# Designing a minibinder for Alkaline shock protein 23

Our target is Alkaline shock protein 23 from Paenibacillus.

Target sequence: MNNQLQVNIGNILIAKEVIAKIIGIAIQETPGIAGVLAGKKSVSSKNFYKAVDIKLNQKEVEIGLRVIIMYGISLPEVSRLLQANVKKAVEEMTGLLVVNVSIDIAGLASKEDNI

Starting binder: MEEEEEKLEALLDRWMREGDEKAYLELIDAFGEYAERQKGKPSKRFQAIARRIEQAGKEASDDNIRIILEDENGQEFVIPIPALQ

Predicted structure:
């Protein structure tokens, strides 16, 4: 169905970019995430919001992320933590319902790659 | 390399046979590391293991977490993994 650019929650209009910035911060705060990709290219942490895929339908949000995870970190555990952090941040700050957070693990990074 | 594939298959068999959460966690982490080394040229045995993980995941959970591998032509090979409850 149509992918909205904005959503109205009562008297407040929330732009898609605001939702993306909330998500970007949640990613930065999740331990074990080494990076985020826009397509095939990594972006700096302050630009994570540009790499987030968001589909709005009325008051429901679908979120897609492509991430690089640190070596030595449990992939399922960090992925579920990221899903939970993103869902919580978006729902608490916007009141929208997050129906899906999809995580594509596009690679692993060593600690040296993070420095 | 053949030892890594044998390890993956053993972990997959243990997880499927016993429902062992530790085997699941070890399997997904080992698979992720092996997939990273297989970027650009995934072997047929690796692809067969990936399909078995994919099939087991469809029976156990939704497909919200996936491992992405690219072949030498830039095409994405996507392996959904089960989410842990």
């Amino acid at each position: 169905m149509n992918n909205q650019l904005q959503v109205n929650i009562g008297n407040i209009l929330i732009a898609k970019e605001v939702i993306a910035k909330i998500i970007g911060i949640a990613i930065q705060e999740t331990p074990g995430i080494a990076g985020v990709l826009a397509g095939k290219k990594s972006v700096s942490s302050k630009n994570f919001y540009k790499a987030v895929d968001i589909k709005l339908n009325q008051k429901e949000v679908e979120i897609g992320l492509r991430v690089i995870i640190m070596y030595g970190i449990s992939l399922p555990e960090v992925s579920r933590l990221l899903q939970a952090n993103v869902k919580k941040a978006v729902e608490e700050m916007t009141g929208l319902l997050v129906v899906n957070v999809s995580i594509d693990i596009a690679g692993l990074a060593s600690k040296e790659d993070n420095i | 390399m053949e030892e890594e594939e044998e390890k993956l298959e053993a972990l997959l068999d243990r997880w499927m046979r016993e429902g062992d959460e530790k085997a699941y966690l070890e399997l997904i982490d080992a698979f992720g590391e092996y997939a990273e080394r297989q970027k650009g040229k995934p072997s047929k045995r690796f692809q067969a293991i990936a399909r078995r993980i994919e099939q087991a995941g469809k029976e156990a959970s939704d497909d919200n977490i996936r491992i992405i591998l690219e072949d030498e032509n830039g095409q994405e090979f996507v392996i959904p993994i089960p989410a842990l409850q």

Every structure and outcome we discuss is computed rather than measured.

## The binder's tail and first strand

We begin with A83G, in the binder's tail. Benchmarked against the starting design, our incumbent, it ranks lower for predicted binding. A83 only grazes target R80, yet with glycine the binder cannot be placed reliably. Extra backbone flexibility may be the cost.

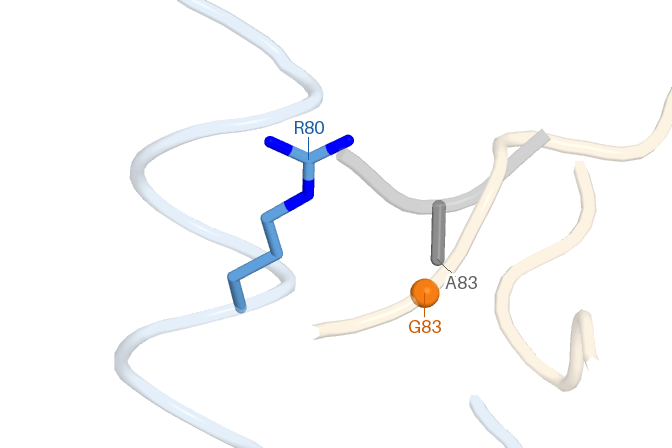
A83G near target R80, with the old side chain gray, the new one orange and the target's residues blue. Only one of the repeated predictions is pictured each time, with dashes for its possible hydrogen bonds; the description keeps to bonds found in a majority of the models.

Next come I67Y and Q85W. Binding after these changes is predicted to be weaker. In the incumbent, strand residue I67 rests against target I105, while Q85, in the tail, has no stable partner. The new complex is uncertain, and we cannot separate the two changes.

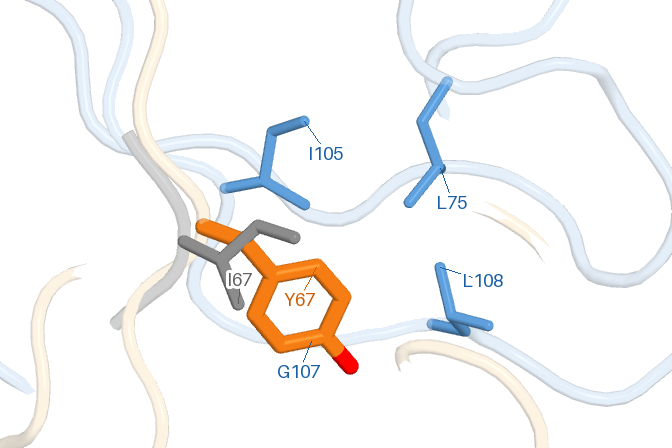
I67Y with target L75, I105, G107 and L108.

Now take I65Q and E70Y, both on the first strand. Their computed effect is to reduce binding sharply. I65 ordinarily packs against target S79 and Q83, and E70 forms a salt bridge with target K40. No dependable pose emerges; giving up either the hydrophobic side chain or the charge could be responsible.

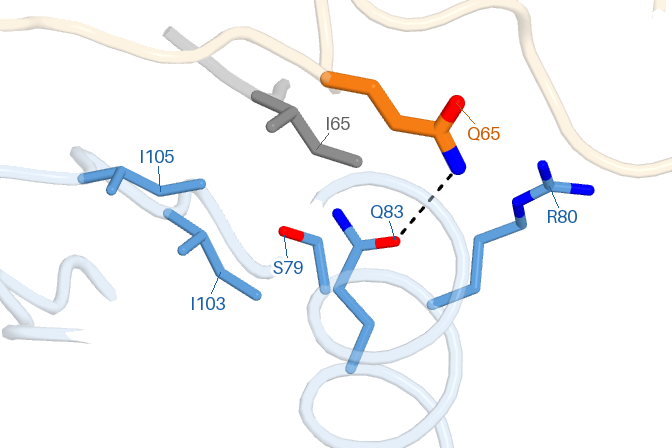
I65Q among target S79, Q83 and I103.

## The binder's helices

L25D, on the second helix, ranks below the incumbent for predicted binding. The leucine lies against target P76, whose nonpolar ring is probably a poor partner for a short, charged aspartate. We have no trustworthy pose to check that against.

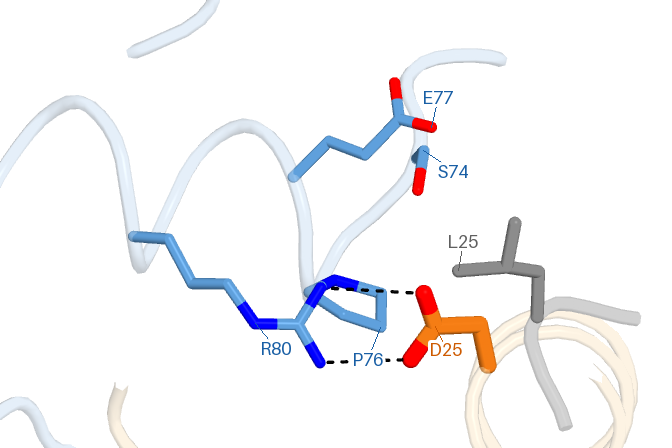
L25D near target S74, P76 and E77.

On the same helix, binding after A30L is predicted to be stronger, so this design becomes the incumbent. Neither residue makes steady contact with the target. Leucine might support the binder's own fold, but the contacts offer no explanation.

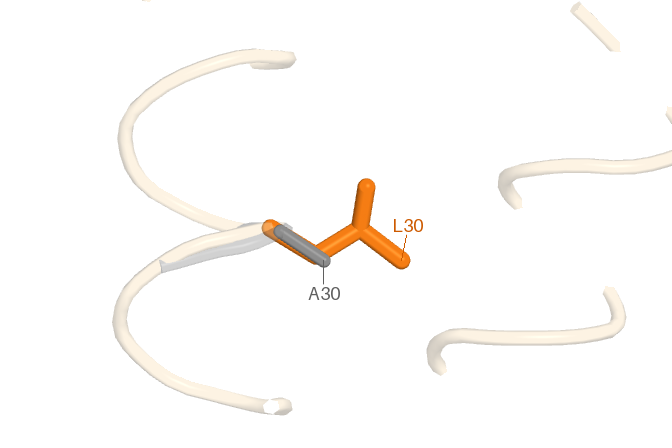
A30L, with no target residue close enough to draw.

We add M16L in the first helix and P42F in a loop. Together they improve modelled binding, and both carry forward. Neither site engages the target before or after, although binder I28 gains contact with target L75. That suggests an indirect adjustment, which we cannot assign to either change.

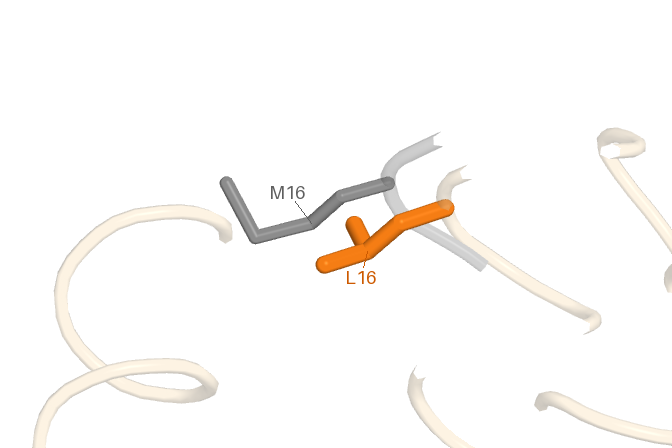
M16L, with no target residue within drawing range.

What about D29F and E36F, on the second helix? Against the incumbent, predicted binding ranks about equal, and we keep neither. D29 packs against target S74 and hydrogen-bonds to the L75 backbone; F29 meets G72 and I73 instead. F36 gives up target Y71 and a hydrogen bond to the L108 backbone, and lies along I105 through L108. Meanwhile, binder Y24 and L25 lose target P76, and I28 loses target L75. Gains and losses may cancel.

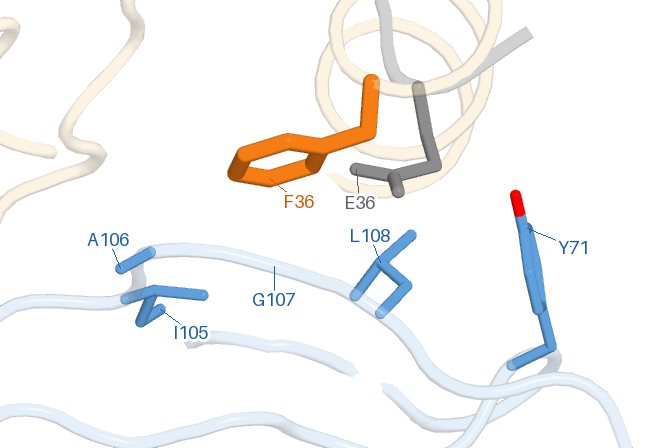
E36F beside target Y71 and I105 through L108.

## The strands and their flanking contacts

The next design combines I28V on the second helix with R66Y on the first strand. Binding is predicted to be far weaker. I28 normally touches target L75 and P76. Binder R66 pairs its backbone with target I103 and I105 and forms a salt bridge with D104. A smaller side chain and a lost charge could both matter, but the variant's placement is unresolved.

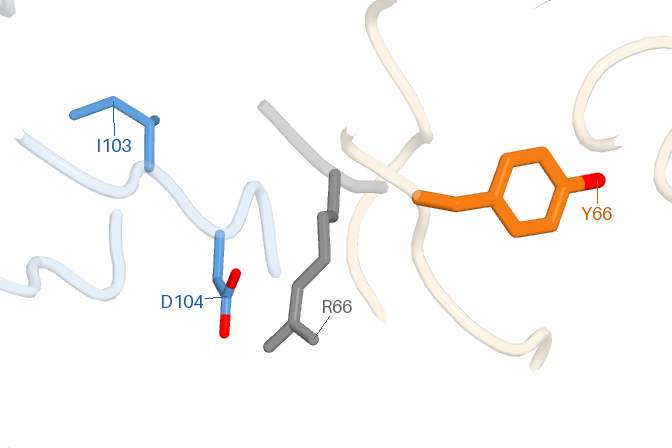
R66Y laid onto the earlier design's pose, with target I103 and D104.

Now consider E76N on the second strand and A83V in the tail. What they do to predicted binding is reduce it. N76 loses the glutamate's salt bridge to the target's R66, and V83 lacks alanine's faint contact with target R80. Binder N64 and L84 also let go of target S102 and R80, respectively. The missing charge is one plausible cause.

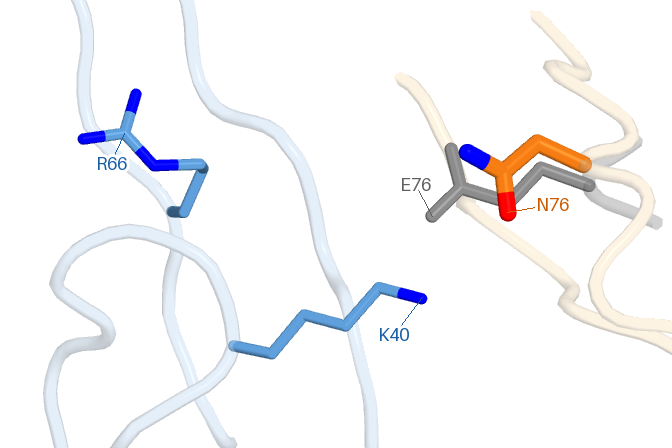
E76N with target K40 and R66.

E36D with E76D shortens two acids, and ranks below the incumbent for computed binding. D36 still touches target Y71 and L108, its hydrogen bond switching from the L108 backbone to Y71. D76 loses the bridge to target R66. Reach may matter as well as charge, though neither change is isolated.

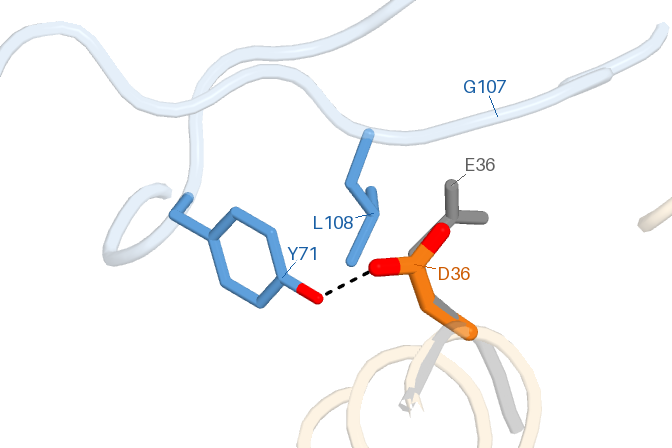
E36D beside target Y71, G107 and L108.

Binding after F77Y, on the second strand, is expected to be about the same. Neither ring has a lasting target contact, so the added hydroxyl apparently contributes little. The incumbent stays.

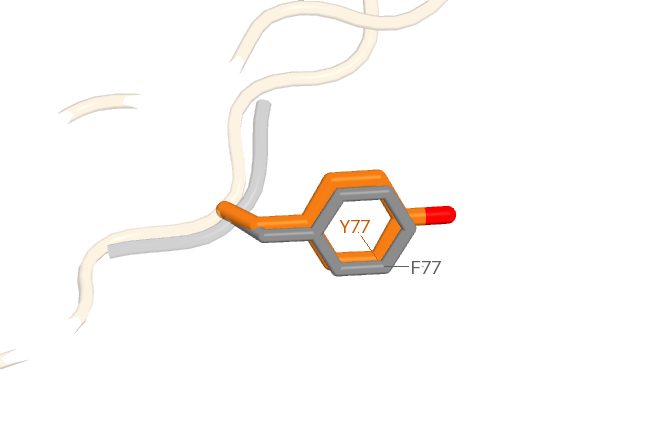
F77Y, with no target residue near enough to show.

We turn to D63F, in the loop before the first strand, with I67R. The pair greatly reduces predicted binding. F63 loses the aspartate's salt bridge to target R80 and a backbone hydrogen bond to Q83. R67 keeps the packing against target I105 and adds a hydrogen bond to its backbone. Elsewhere, binder N64 gains hydrogen bonds to target Q83 and V101, and binder I81 meets P76, but Y24 and I28 leave the target's L75–P76 patch. The new contacts apparently cannot cover the losses.

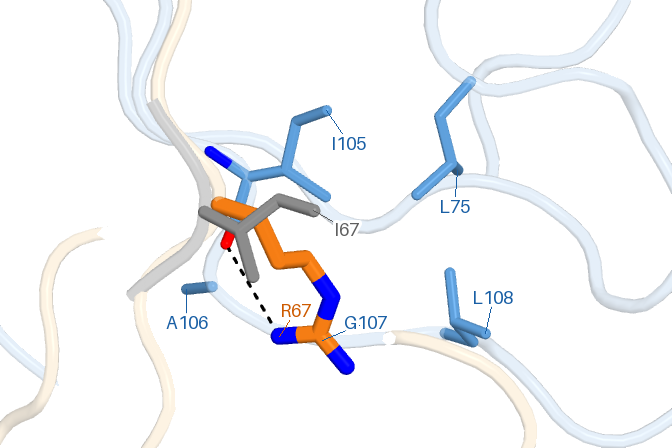
I67R with target L75 and I105 through L108.

Benchmarked against the incumbent, D29S with R66Q ranks far lower for predicted binding. The original residues engage target S74 and L75 from the helix, and I103 through I105 from the strand. Neutral glutamine cannot form arginine's salt bridge with target D104, but without a reliable structure, that explanation stays tentative.

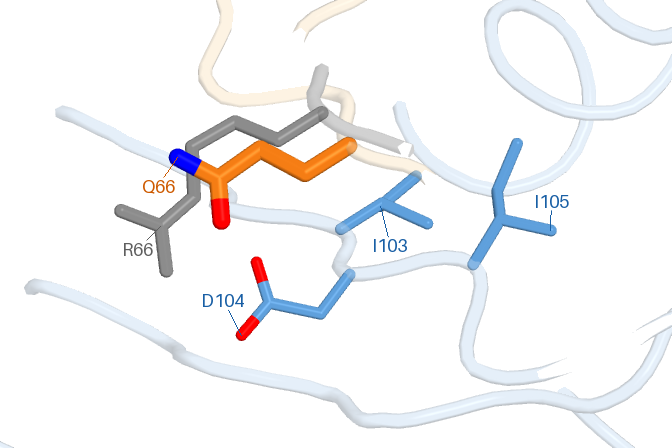
R66Q beside target I103, D104 and I105.

Binding after E36L and A83Y is predicted to be much weaker. L36 packs along target A106 through L108, losing Y71 and the hydrogen bond to the L108 backbone. Y83 settles against target R80, which alanine only brushes, while binder L84 loses R80 and I28 loses target L75. Tyrosine may displace its neighbour, though either change could be at fault.

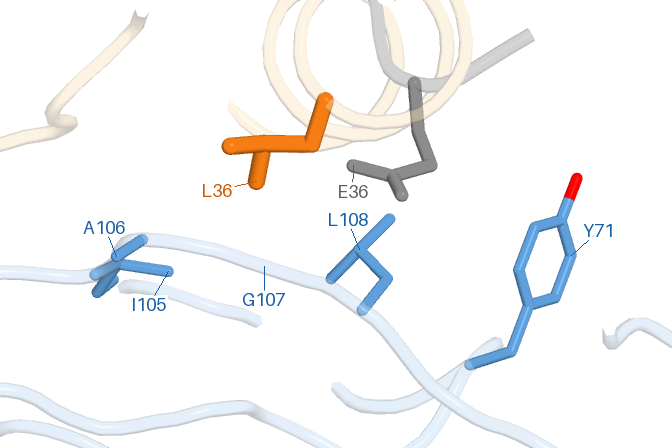
E36L near target Y71 and I105 through L108.

What A83S alone does to modelled binding is essentially nothing, so alanine stays. Both residues just skim target R80. This tail position seems to accept a small side chain, polar or not, better than having none.

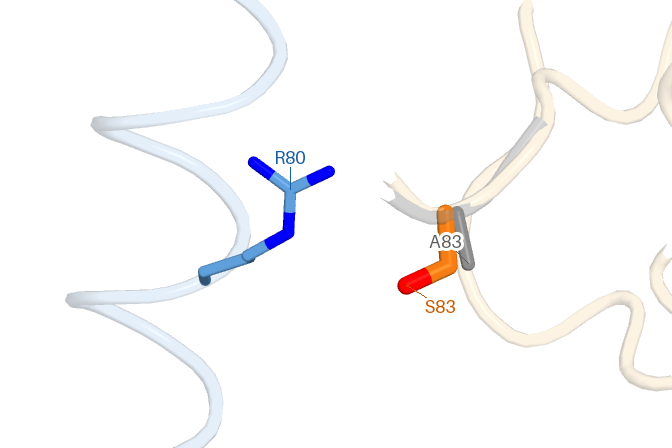
A83S beside target R80.

## The first strand and the binder's loops

R66W, on its own, ranks far below the incumbent for predicted binding. Tryptophan preserves the backbone hydrogen bonds with target I103 and I105, but the salt bridge to D104 disappears, as does binder L84's contact with target R80. Here the position is isolated, and the result fits the tyrosine and glutamine designs: arginine's charge probably matters.

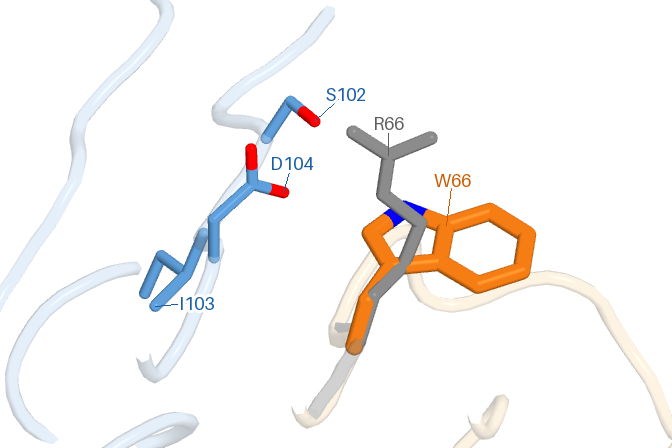
R66W with target S102, I103 and D104.

Now we pair N64S and I65V, where the loop enters the first strand. Binding is predicted to be far stronger, and this becomes the incumbent. S64 keeps the backbone pairing with target I103 and trades packing against S102 for a hydrogen bond to Q83. V65 retains target S79 and touches I103 in place of Q83, while binder L84 gains target P76. Smaller side chains may seat the strand better, but the credit belongs to the pair.

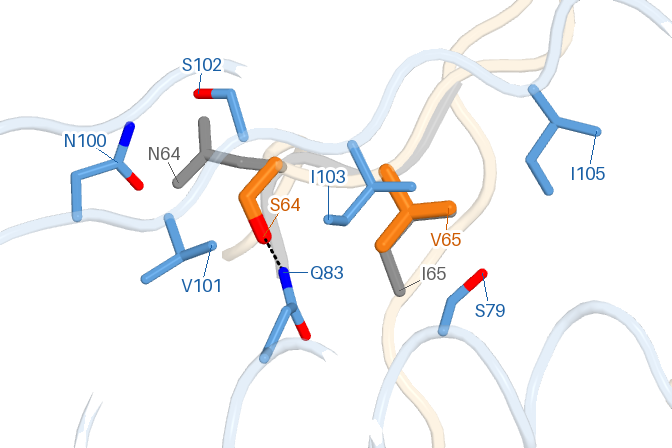
N64S and I65V with target S79, Q83, S102 and I103.

M1S, at the binder's amino terminus, does essentially nothing to predicted binding. Neither residue holds a contact with the target, and we retain methionine.

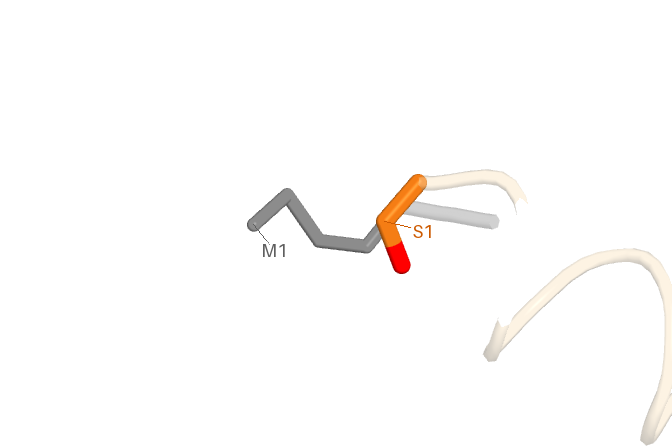
M1S, with no target residue close enough to appear.

## The whole interface

Our best design carries M16L, A30L, P42F, N64S and I65V. Its predicted binding is far better than the start's, and its interface is modelled with confidence.

Final sequence: MEEEEEKLEALLDRWLREGDEKAYLELIDLFGEYAERQKGKFSKRFQAIARRIEQAGKEASDDSVRIILEDENGQEFVIPIPALQ

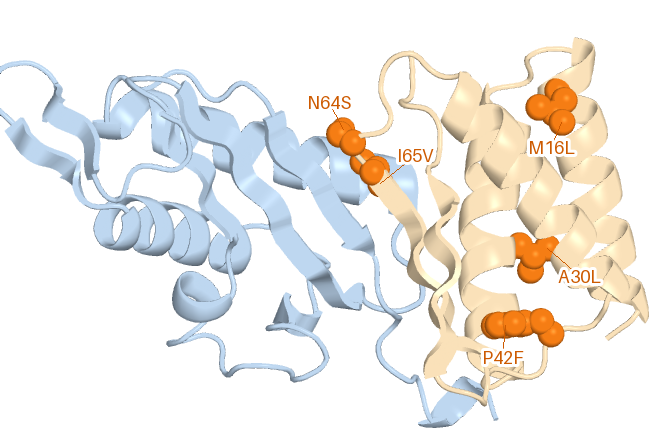
The final complex, with the target pale blue, the binder pale orange and side chains that differ from the start as orange spheres.

So what does this target want? The predictions favor a strand whose backbone, through binder positions 64, 66 and 68, pairs with target I103 and I105. They prefer serine at 64 together with a compact, hydrophobic valine at 65, and keep isoleucines at 67 and 68 against target I105. Arginine at 66, facing target D104, is the clearest side-chain preference. Glutamates at 70 and 76 complement target K40 and R66, though that evidence comes from paired changes.

Alongside the strand, binder Y24, L25, I28 and L84 offer nonpolar surface around target P76, D29 hydrogen-bonds to the target's L75 backbone, and E33 lies against target Y71 and L108. Away from the interface, the predictions favor binder L30, and L16 together with F42.

They argue against removing the salt bridges, putting aspartate at 25 or glycine at 83, and adding bulk that gains contacts in one place while giving up those around target L75 and P76.